Changes to an antibody Fv against a HicA family toxin

The target is a type II toxin-antitoxin system HicA family toxin from Actinomycetes.

Target sequence: MPVLVMAPLTSATMGEQWPSLRGRRMRAILERLCGDPVRREGSHCTFRSPKTGELFTFAYHDNREIRGHMVRRILVVDVGLKTEEARREAR

Starting Fv, numbered sequentially along each chain: VH: QVQLVESGAEVKKPGSSVKVSCKASGGTSSSPGVSWVRQAPGRGLEWMGRFHTILGIANYAQNFPGRVTITADKSTSTVYMELRSLTSDDTAVYYCARDYGGYGLHVWGQGTMVTVSS VL: AIRMTQSPSTLSASVGDRVTITCRASQTVDKLLAWYQQKPGKAPKLLIYDASKLHSGVPSRFSGSGSGTEFTLTISSLQPDDFATYYCQQDVDGNAFTFGQGTRLEIK

This is the structural model for those sequences.
């Protein structure tokens, strides 16, 4: 039987969206989770991922909104949170 | 001001383990983390690993494969470093230092001397 | 791992001298380099971070410079309190922080 019945991924995630955050709120979350930035150059802050030990850079603008997909990427990929942990942080 | 206070000196036999504590005062267990650095007599500084107290994640230096475990007790604001299978090469002062501060290791414990001898 | 090499290993100098200690990395560390001072029986103290920025409370006679693979620590007018061992440290690889082997600064 070659047919693999797979639920569409949309059914698992349809009811949830990632909030947009203001830049200063995202920075506050990053400073709490990653500590102080290891480098700051203009609007760019470099943090160390607590999960991987690797550096990542966040472009920071106080009053600009960071779109939900970017909020998710920063918290899940760069910081290394599990998806549910990242949702709780972003609320 | 956060201060780090380590446990007292220890004398150990080869093959045993040592567990050094590092207690933070003036901070909470939600502080970002602690690194462990050791220094053999007359030698330089050697990073051993780190522990992130909020996320409960440890990262270890490759020089200590399987021998180092770093844990924490939130109720006492204490981080522990355990080094197993000791040899005389492990005779050193063991420091804890606040990590994830972004701008180098600026808060250090006083150091714990561990002597491994028969 | 990124190797950090300091020179000289030992430096003799007199109070009032200008001294320079060099640190070289085996690969680029950008400006993510720190300098520490350590006296016998004491924990290291942070002097310089990000290659050139003074840590709070560090006297202004200390300065750092460099980027990439070569860095210097300079003490413009050596004081009695400055006789100590100095270490550089790369802050790029968070899973393998490496320190230089140290430079012992002695009174002449």
């Amino acid at each position: 039987m070659p047919v693999l019945v797979m639920a569409p991924l949309t059914s698992a995630t349809m009811g949830e969206q990632w909030p947009s955050l203001r830049g200063r709120r995202m920075r506050a979350i990053l400073e709490r989770l990653c500590g102080d930035p290891v480098r700051r150059e203009g609007s760019h802050c470099t943090f160390r991922s607590p999960k991987t030990g690797e550096l990542f850079t966040f472009a920071y603008h106080d009053n600009r909104e960071i779109r939900g997909h970017m909020v998710r990427r920063i918290l899940v990929v760069d910081v290394g949170l599990k998806t549910e942990e990242a949702r709780r942080e972003a609320r | 001001q956060v201060q780090l206070v380590e446990s007292g000196a220890e004398v150990k036999k080869p093959g045993s383990s040592v567990k050094v504590s590092c207690k933070a005062s003036g901070g909470t267990s939600s502080s970002p983390g602690v690194s462990w650095v050791r220094q053999a007599p007359g030698r330089g500084l050697e990073w051993m690993g780190r522990f992130h107290t909020i996320l409960g994640i440890a990262n270890y230096a490759q020089n200590f494969p399987g021998r180092v475990t770093i844990t924490a007790d939130k109720s006492t604001s204490t981080v522990y470093m355990e080094l197993r299978s000791l040899t005389s090469d492990d005779t050193a002062v063991y420091y804890c230092a606040r990590d994830y501060g972004g701008y180098g290791l600026h808060v250090w414990g006083q150091g714990t001397m561990v002597t491994v001898s028969s | 791992a990124i190797r950090m090499t300091q020179s000289p290993s030992t430096l003799s100098a007199s109070v009032g001298d200008r001294v320079t200690i060099t640190c070289r990395a085996s690969q680029t560390v950008d400006k993510l380099l720190a300098w520490y001072q350590q006296k016998p029986g004491k924990a290291p103290k942070l002097l310089i971070y990000d290659a050139s920025k003074l840590h709070s409370g560090v006297p202004s006679r200390f300065s750092g410079s460099g980027s990439g693979t070569e860095f210097t620590l300079t003490i413009s007018s050596l004081q009695p309190d400055d006789f100590a061992t100095y270490y550089c440290q790369q802050d790029v690889d968070g899973n393998a922080f490496t320190f230089g082997q140290g430079t012992r600064l002695e009174i002449k």

All structures and binding outcomes here are computed predictions, not measurements.

Step 1. Checked arginine in place of VL Gly94 in silico; it looks like a downgrade in predicted binding. The glycine, in CDR-L3, only grazes target Arg48 and Gly53, and with arginine the complex cannot be modelled reliably. A long, positive side chain may be hard to fit beside target Arg48.

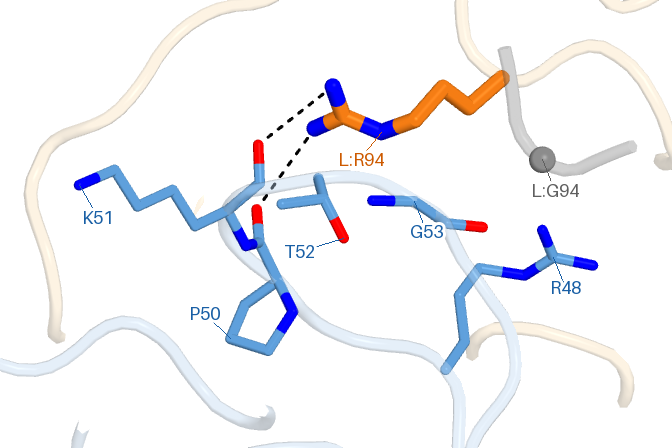
Arginine in place of VL Gly94 near target Arg48 and Gly53, with the old side chain gray, the new one orange and target residues blue. The close-ups each come from a single predicted structure, whose polar contacts are dashed; only those that persist from model to model count as bonds in the text.

Step 2. With phenylalanine in place of VL Leu32, predicted binding is weaker than for the running best, still the starting design. This CDR-L1 leucine rests against target Val38, while the variant has no dependable placement on the target. The rigid ring may be too bulky here.

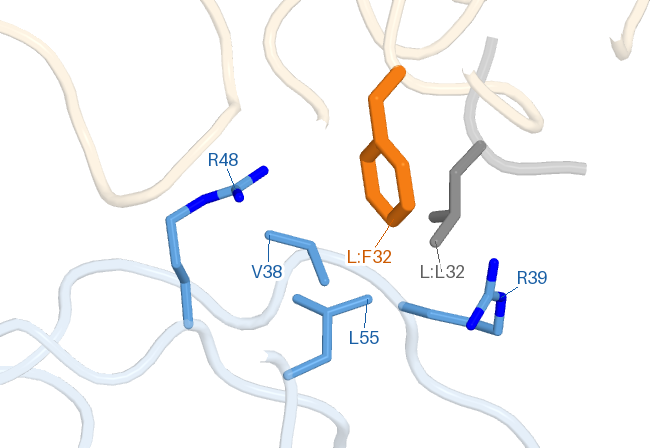
Phenylalanine in place of VL Leu32, with target Val38, Arg39 and Arg48.

Step 3. If lysine is engineered in place of VH Tyr100, the target is expected to find the Fv a looser partner. The CDR-H3 tyrosine lies against target Pro50, and with lysine the binding geometry becomes uncertain. A flexible, charged chain is probably a poor substitute for an aromatic face against proline.

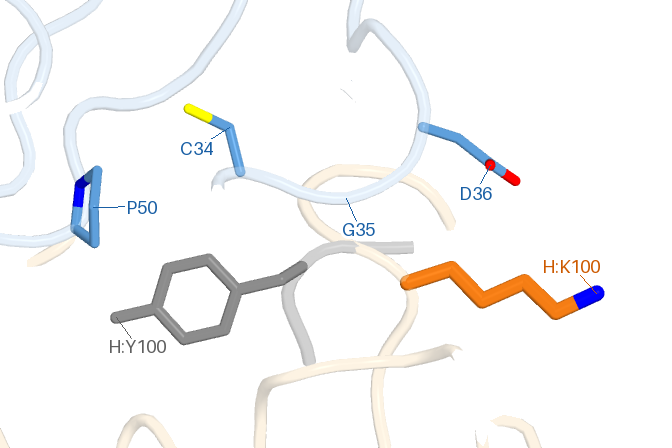
Lysine in place of VH Tyr100, with target Asp36 and Pro50.

Step 4. The modelled interaction between the target and the variant with valine in place of VH Gly102 suffers. This CDR-H3 glycine skims target Asp36, Pro37 and Val38. The variant yields no trustworthy complex, perhaps because the loop needs glycine's small size or backbone freedom.

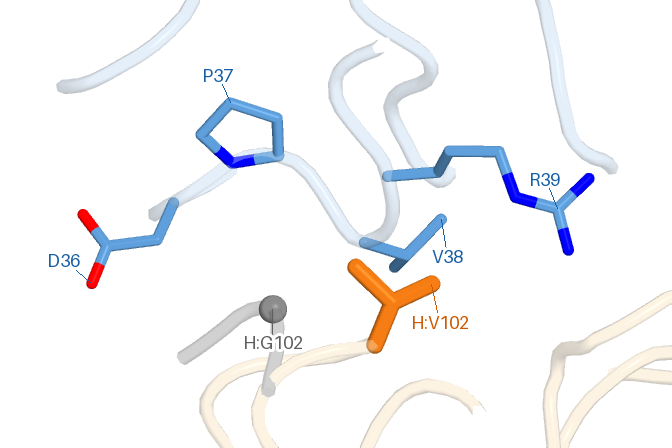
Valine in place of VH Gly102, laid onto the earlier design's pose beside target Asp36, Pro37 and Val38.

Step 5. The variant with valine in place of VL Leu32 is predicted to show weaker binding than the running best. No clear binding arrangement emerges, and the shorter side chain may fail to reach target Val38. Together with step 2, this suggests that leucine's size and shape matter beyond its hydrophobicity.

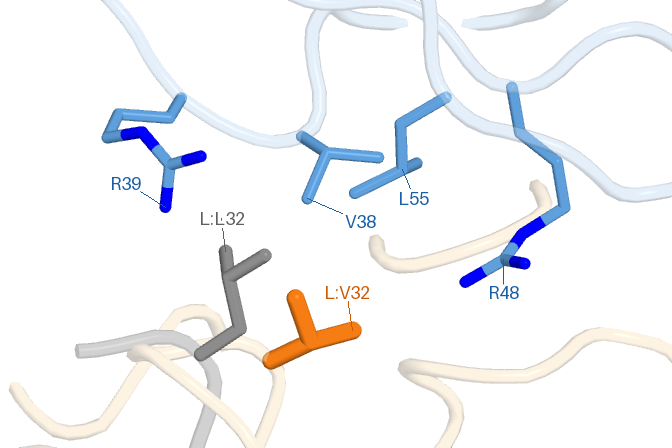
Valine in place of VL Leu32, with target Val38, Arg39 and Arg48.

Step 6. Checked tryptophan in place of VH Ile54 in silico; the prediction is a downgrade. The CDR-H2 isoleucine leans on target Arg32, whose side chain has a nonpolar stem suited to such contact. The variant cannot be placed with confidence, possibly because the indole crowds this spot.

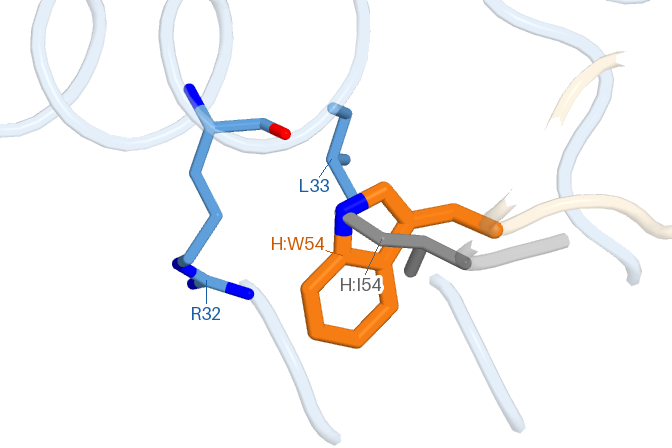
Tryptophan in place of VH Ile54, with target Arg32 and Leu33.

Step 7. With serine in place of VL Lys53, computed binding is weaker than for the running best. The CDR-L2 lysine has only a glancing contact with target Arg40, yet the serine variant gives no reliable complex. The contacts do not explain this. The starting design remains the running best.

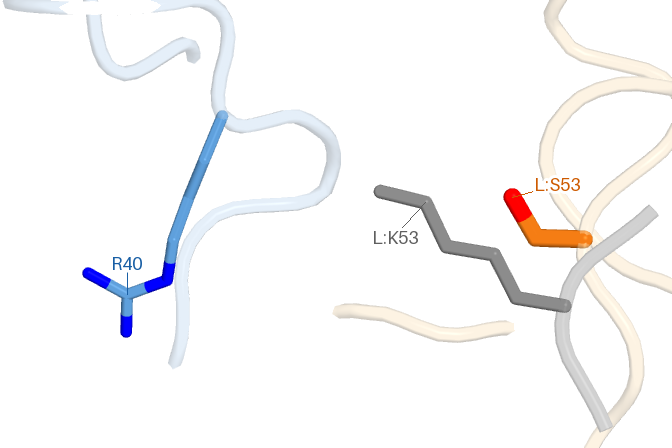
Serine in place of VL Lys53, with target Arg40.

Step 8. If tyrosine is engineered in place of VL Asp91, the target is predicted to find the Fv a far tighter partner. The CDR-L3 aspartate holds target Arg48 through a salt bridge and a hydrogen bond from its own backbone. Tyrosine keeps only the hydrogen bond, so the contacts alone do not account for the gain. The ring may fill the space better, or avoid the cost of stripping water from a charged group. The change is carried forward.

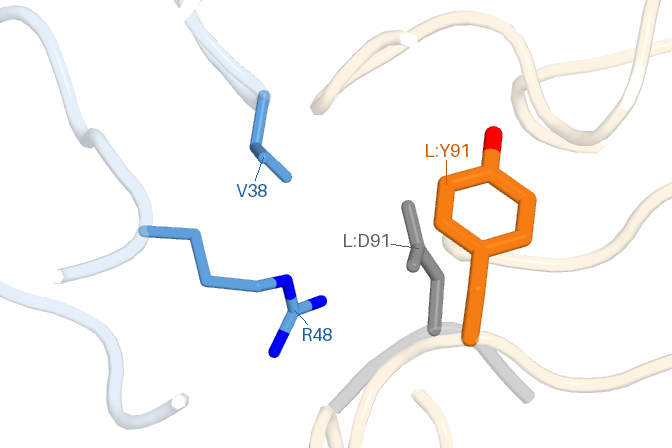
Tyrosine in place of VL Asp91, with target Val38 and Arg48.

Step 9. The predicted interaction between the target and the variant with tyrosine in place of VH Gly33 is essentially unaffected. The CDR-H1 glycine has no consistent target contact, whereas tyrosine hydrogen-bonds to the backbone of target Arg48. VH Tyr100 also gains a backbone-to-backbone hydrogen bond with target Asp36. These additions bring no clear net benefit, and the running best keeps glycine.

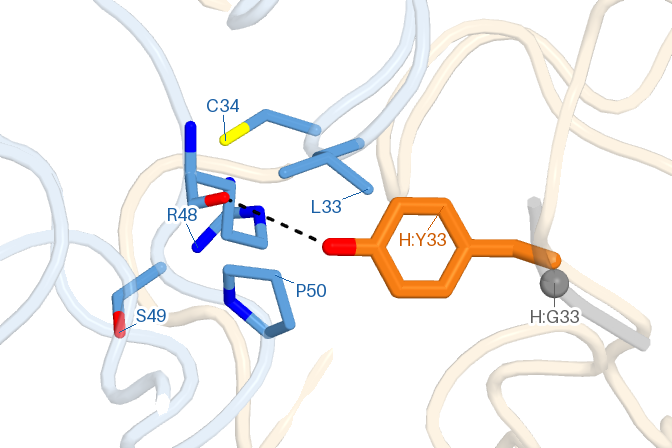
Tyrosine in place of VH Gly33, with target Cys34, Arg48 and Pro50.

Step 10. The variant with asparagine in place of VH His52 is expected to bind more strongly than the running best. In CDR-H2, both residues hydrogen-bond to the backbone of target Leu33 and sit against target Pro50. The difference appears at VH Tyr100, which now presses on target Asp36 and bonds to it backbone to backbone. The smaller amide may preserve the local contacts while letting neighbouring loops settle closer. This becomes the running best.

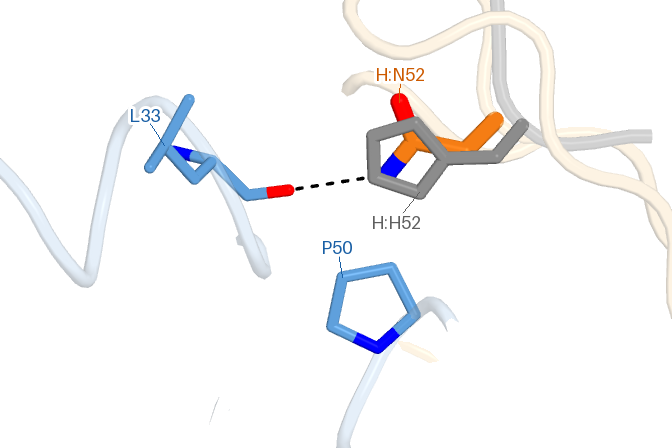
Asparagine in place of VH His52, with target Leu33 and Pro50.

Step 11. Checked phenylalanine in place of VL Tyr91 in silico; it looks like a large downgrade in predicted binding. In the running best, the tyrosine touches target Val38 and its backbone bonds to target Arg48. Phenylalanine retains only that bond. VH Tyr100 also loses both its packing and its hydrogen bond with target Asp36, although the VL Val92 backbone gains a bond to target Arg48. Only a hydroxyl is removed, so that group may help seat the ring, despite having no evident target partner. Tyrosine stays.

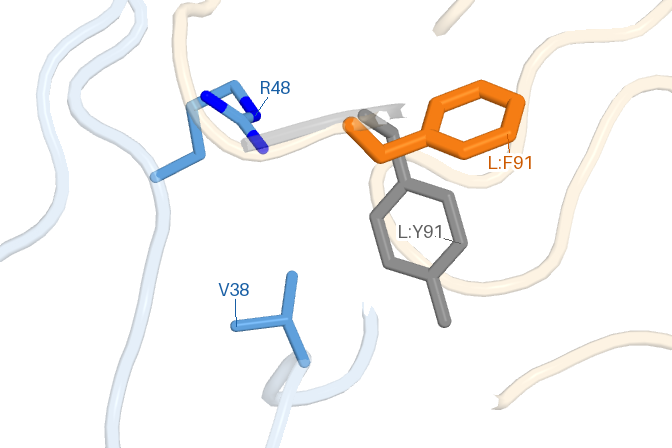
Phenylalanine in place of VL Tyr91, with target Val38 and Arg48.

Step 12. With phenylalanine in place of VH Tyr100, modelled binding is about the same as for the running best. The packing and backbone hydrogen bond with target Asp36 both survive, and VH Arg50 is no longer close to the similarly charged target Arg48. This hydroxyl seems dispensable, while the lysine result in step 3 suggests the ring is useful. The change is not adopted.

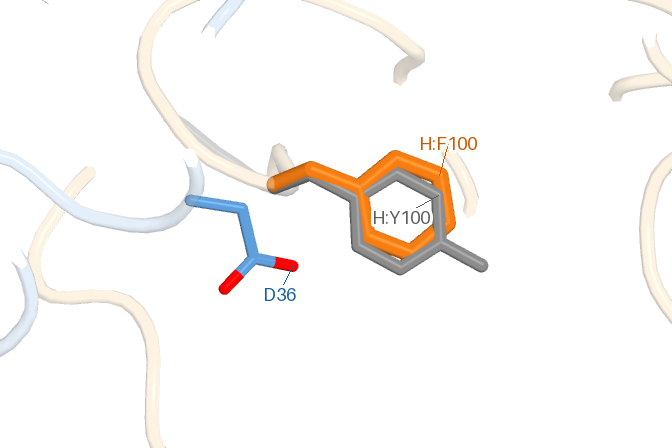
Phenylalanine in place of VH Tyr100, with target Asp36.

Step 13. If tyrosine is engineered in place of VH Gly33 in the current running best, the target is expected to find it a tighter partner. Where glycine makes no lasting contact, tyrosine again bonds to the backbone of target Arg48, and this time it also nestles against target Cys34 and Pro50. VH Ile54 gains contact with target Arg32. The only sequence difference from step 9 is VH Asn52, which may leave the ring more room than histidine does. The change is carried forward.

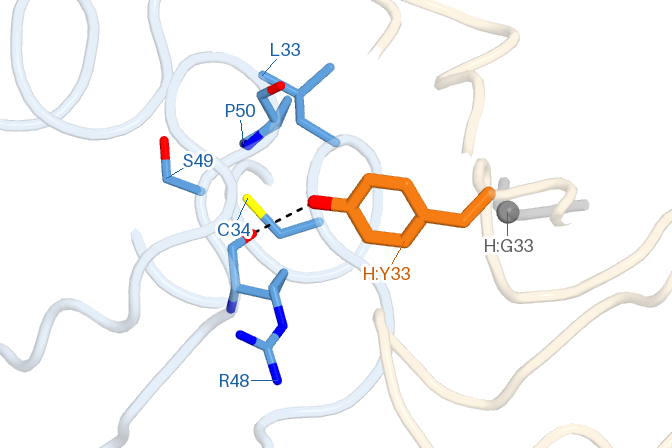
Tyrosine in place of VH Gly33, with target Leu33, Cys34, Arg48 and Pro50.

Step 14. The computed interaction between the target and the variant with histidine in place of VH Arg50 suffers. The CDR-H2 arginine puts a positive charge near target Arg48, which histidine only brushes. That apparent repulsion is relieved, but VH Tyr33 loses its hydrogen bond to target Arg48 and its contact with target Pro50, and VH Ile54 leaves target Arg32. The arginine may support its neighbours' positions, and it stays.

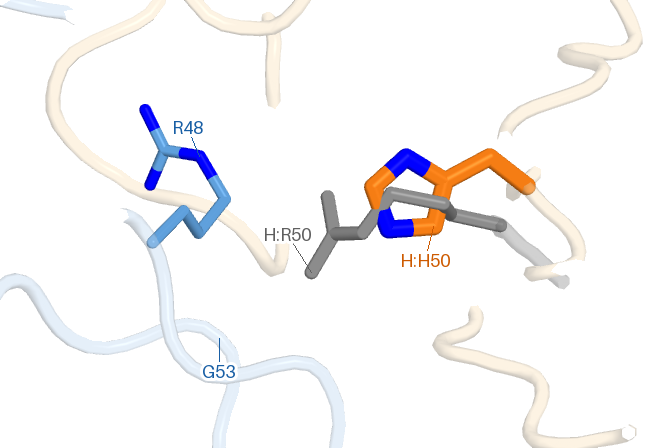
Histidine in place of VH Arg50, with target Arg48 and Gly53.

Step 15. The variant with phenylalanine in place of VH Asn52 is predicted to bind far more weakly than the running best. The ring contacts target Leu33, Cys34 and Pro50 but cannot make asparagine's hydrogen bond to the target Leu33 backbone. VH Pro32 and Tyr33 lose target Cys34, and VH Tyr33 loses target Pro50, as though the ring displaces them. New contacts from VL Lys31 and Asp50 to target Arg39, and from VL Gly94 to target Gly53, do not compensate. Asparagine stays.

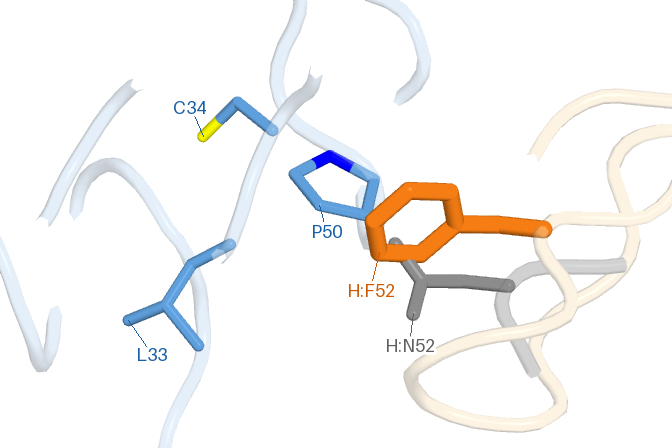
Phenylalanine in place of VH Asn52, with target Leu33, Cys34 and Pro50.

Step 16. Checked tryptophan in place of VH Pro32 in silico; it looks like a downgrade in predicted binding. The CDR-H1 proline rests on target Cys34. Tryptophan spreads over target Arg32, Cys34 and Gly35 and hydrogen-bonds to the backbone of target Glu31 and Arg32. However, VH Tyr33 loses target Pro50, VH Ile54 loses target Arg32, and the VH Gly102 backbone loses its bond to target Arg48. The disruption seems to outweigh the local gains, and proline stays.

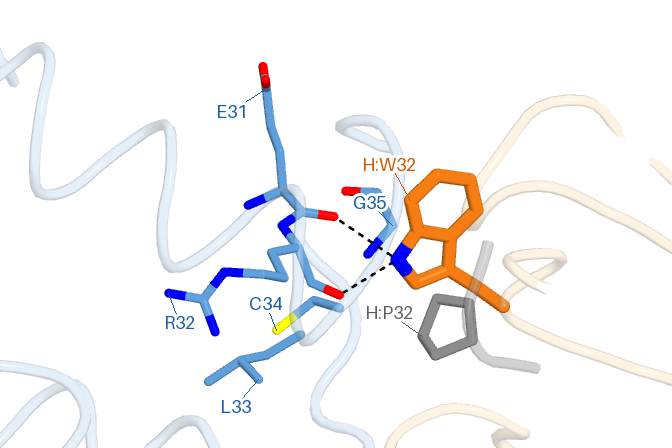
Tryptophan in place of VH Pro32, with target Glu31, Arg32, Cys34 and Gly35.

The best design overall comes from step 13 and carries VL Tyr91, VH Asn52 and VH Tyr33. It is predicted to bind far better than the start, and its interface is modelled with confidence.

Final sequence: VH: QVQLVESGAEVKKPGSSVKVSCKASGGTSSSPYVSWVRQAPGRGLEWMGRFNTILGIANYAQNFPGRVTITADKSTSTVYMELRSLTSDDTAVYYCARDYGGYGLHVWGQGTMVTVSS VL: AIRMTQSPSTLSASVGDRVTITCRASQTVDKLLAWYQQKPGKAPKLLIYDASKLHSGVPSRFSGSGSGTEFTLTISSLQPDDFATYYCQQYVDGNAFTFGQGTRLEIK

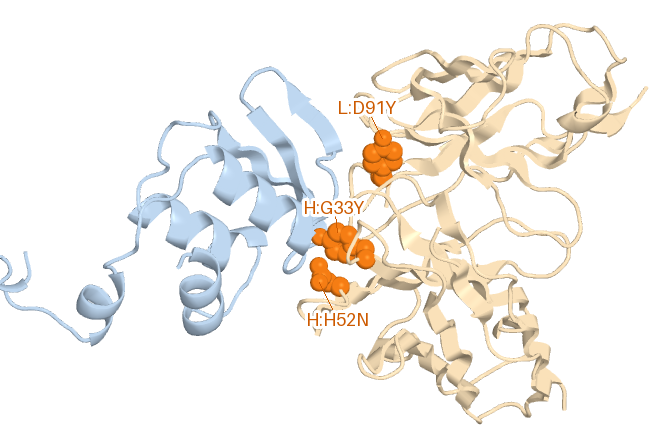
The whole final complex, with the target pale blue, the Fv pale orange and the side chains that differ from the start as orange spheres.

Against this target, the predictions favor a binder that combines snug packing with hydrogen bonds to the target's backbone, along target Leu33 to Val38 and Arg48 to Thr52. At VL position 91, beside target Val38 and Arg48, they strongly prefer tyrosine to aspartate or phenylalanine. At VH position 52 they favor a compact hydrogen-bonding residue, asparagine, and with it a tyrosine at VH position 33 against target Cys34 and Pro50. VH position 100 accepts either tyrosine or phenylalanine beside target Asp36. Medium aliphatic side chains suit VL Leu32 and VH Ile54. VH Leu55, Ile57 and Tyr103 add further packing, though no step tests them.

The predictions disfavor larger aromatic rings at VH Pro32, Asn52 and Ile54 and at VL Leu32, as well as shortening that leucine or putting lysine at VH position 100. VH Gly102, VL Gly94 and VL Lys53 each fare better than the replacement tried. Charge pairing alone is a poor guide near target Arg48: the best design gives up a salt bridge to it and keeps VH Arg50 close by.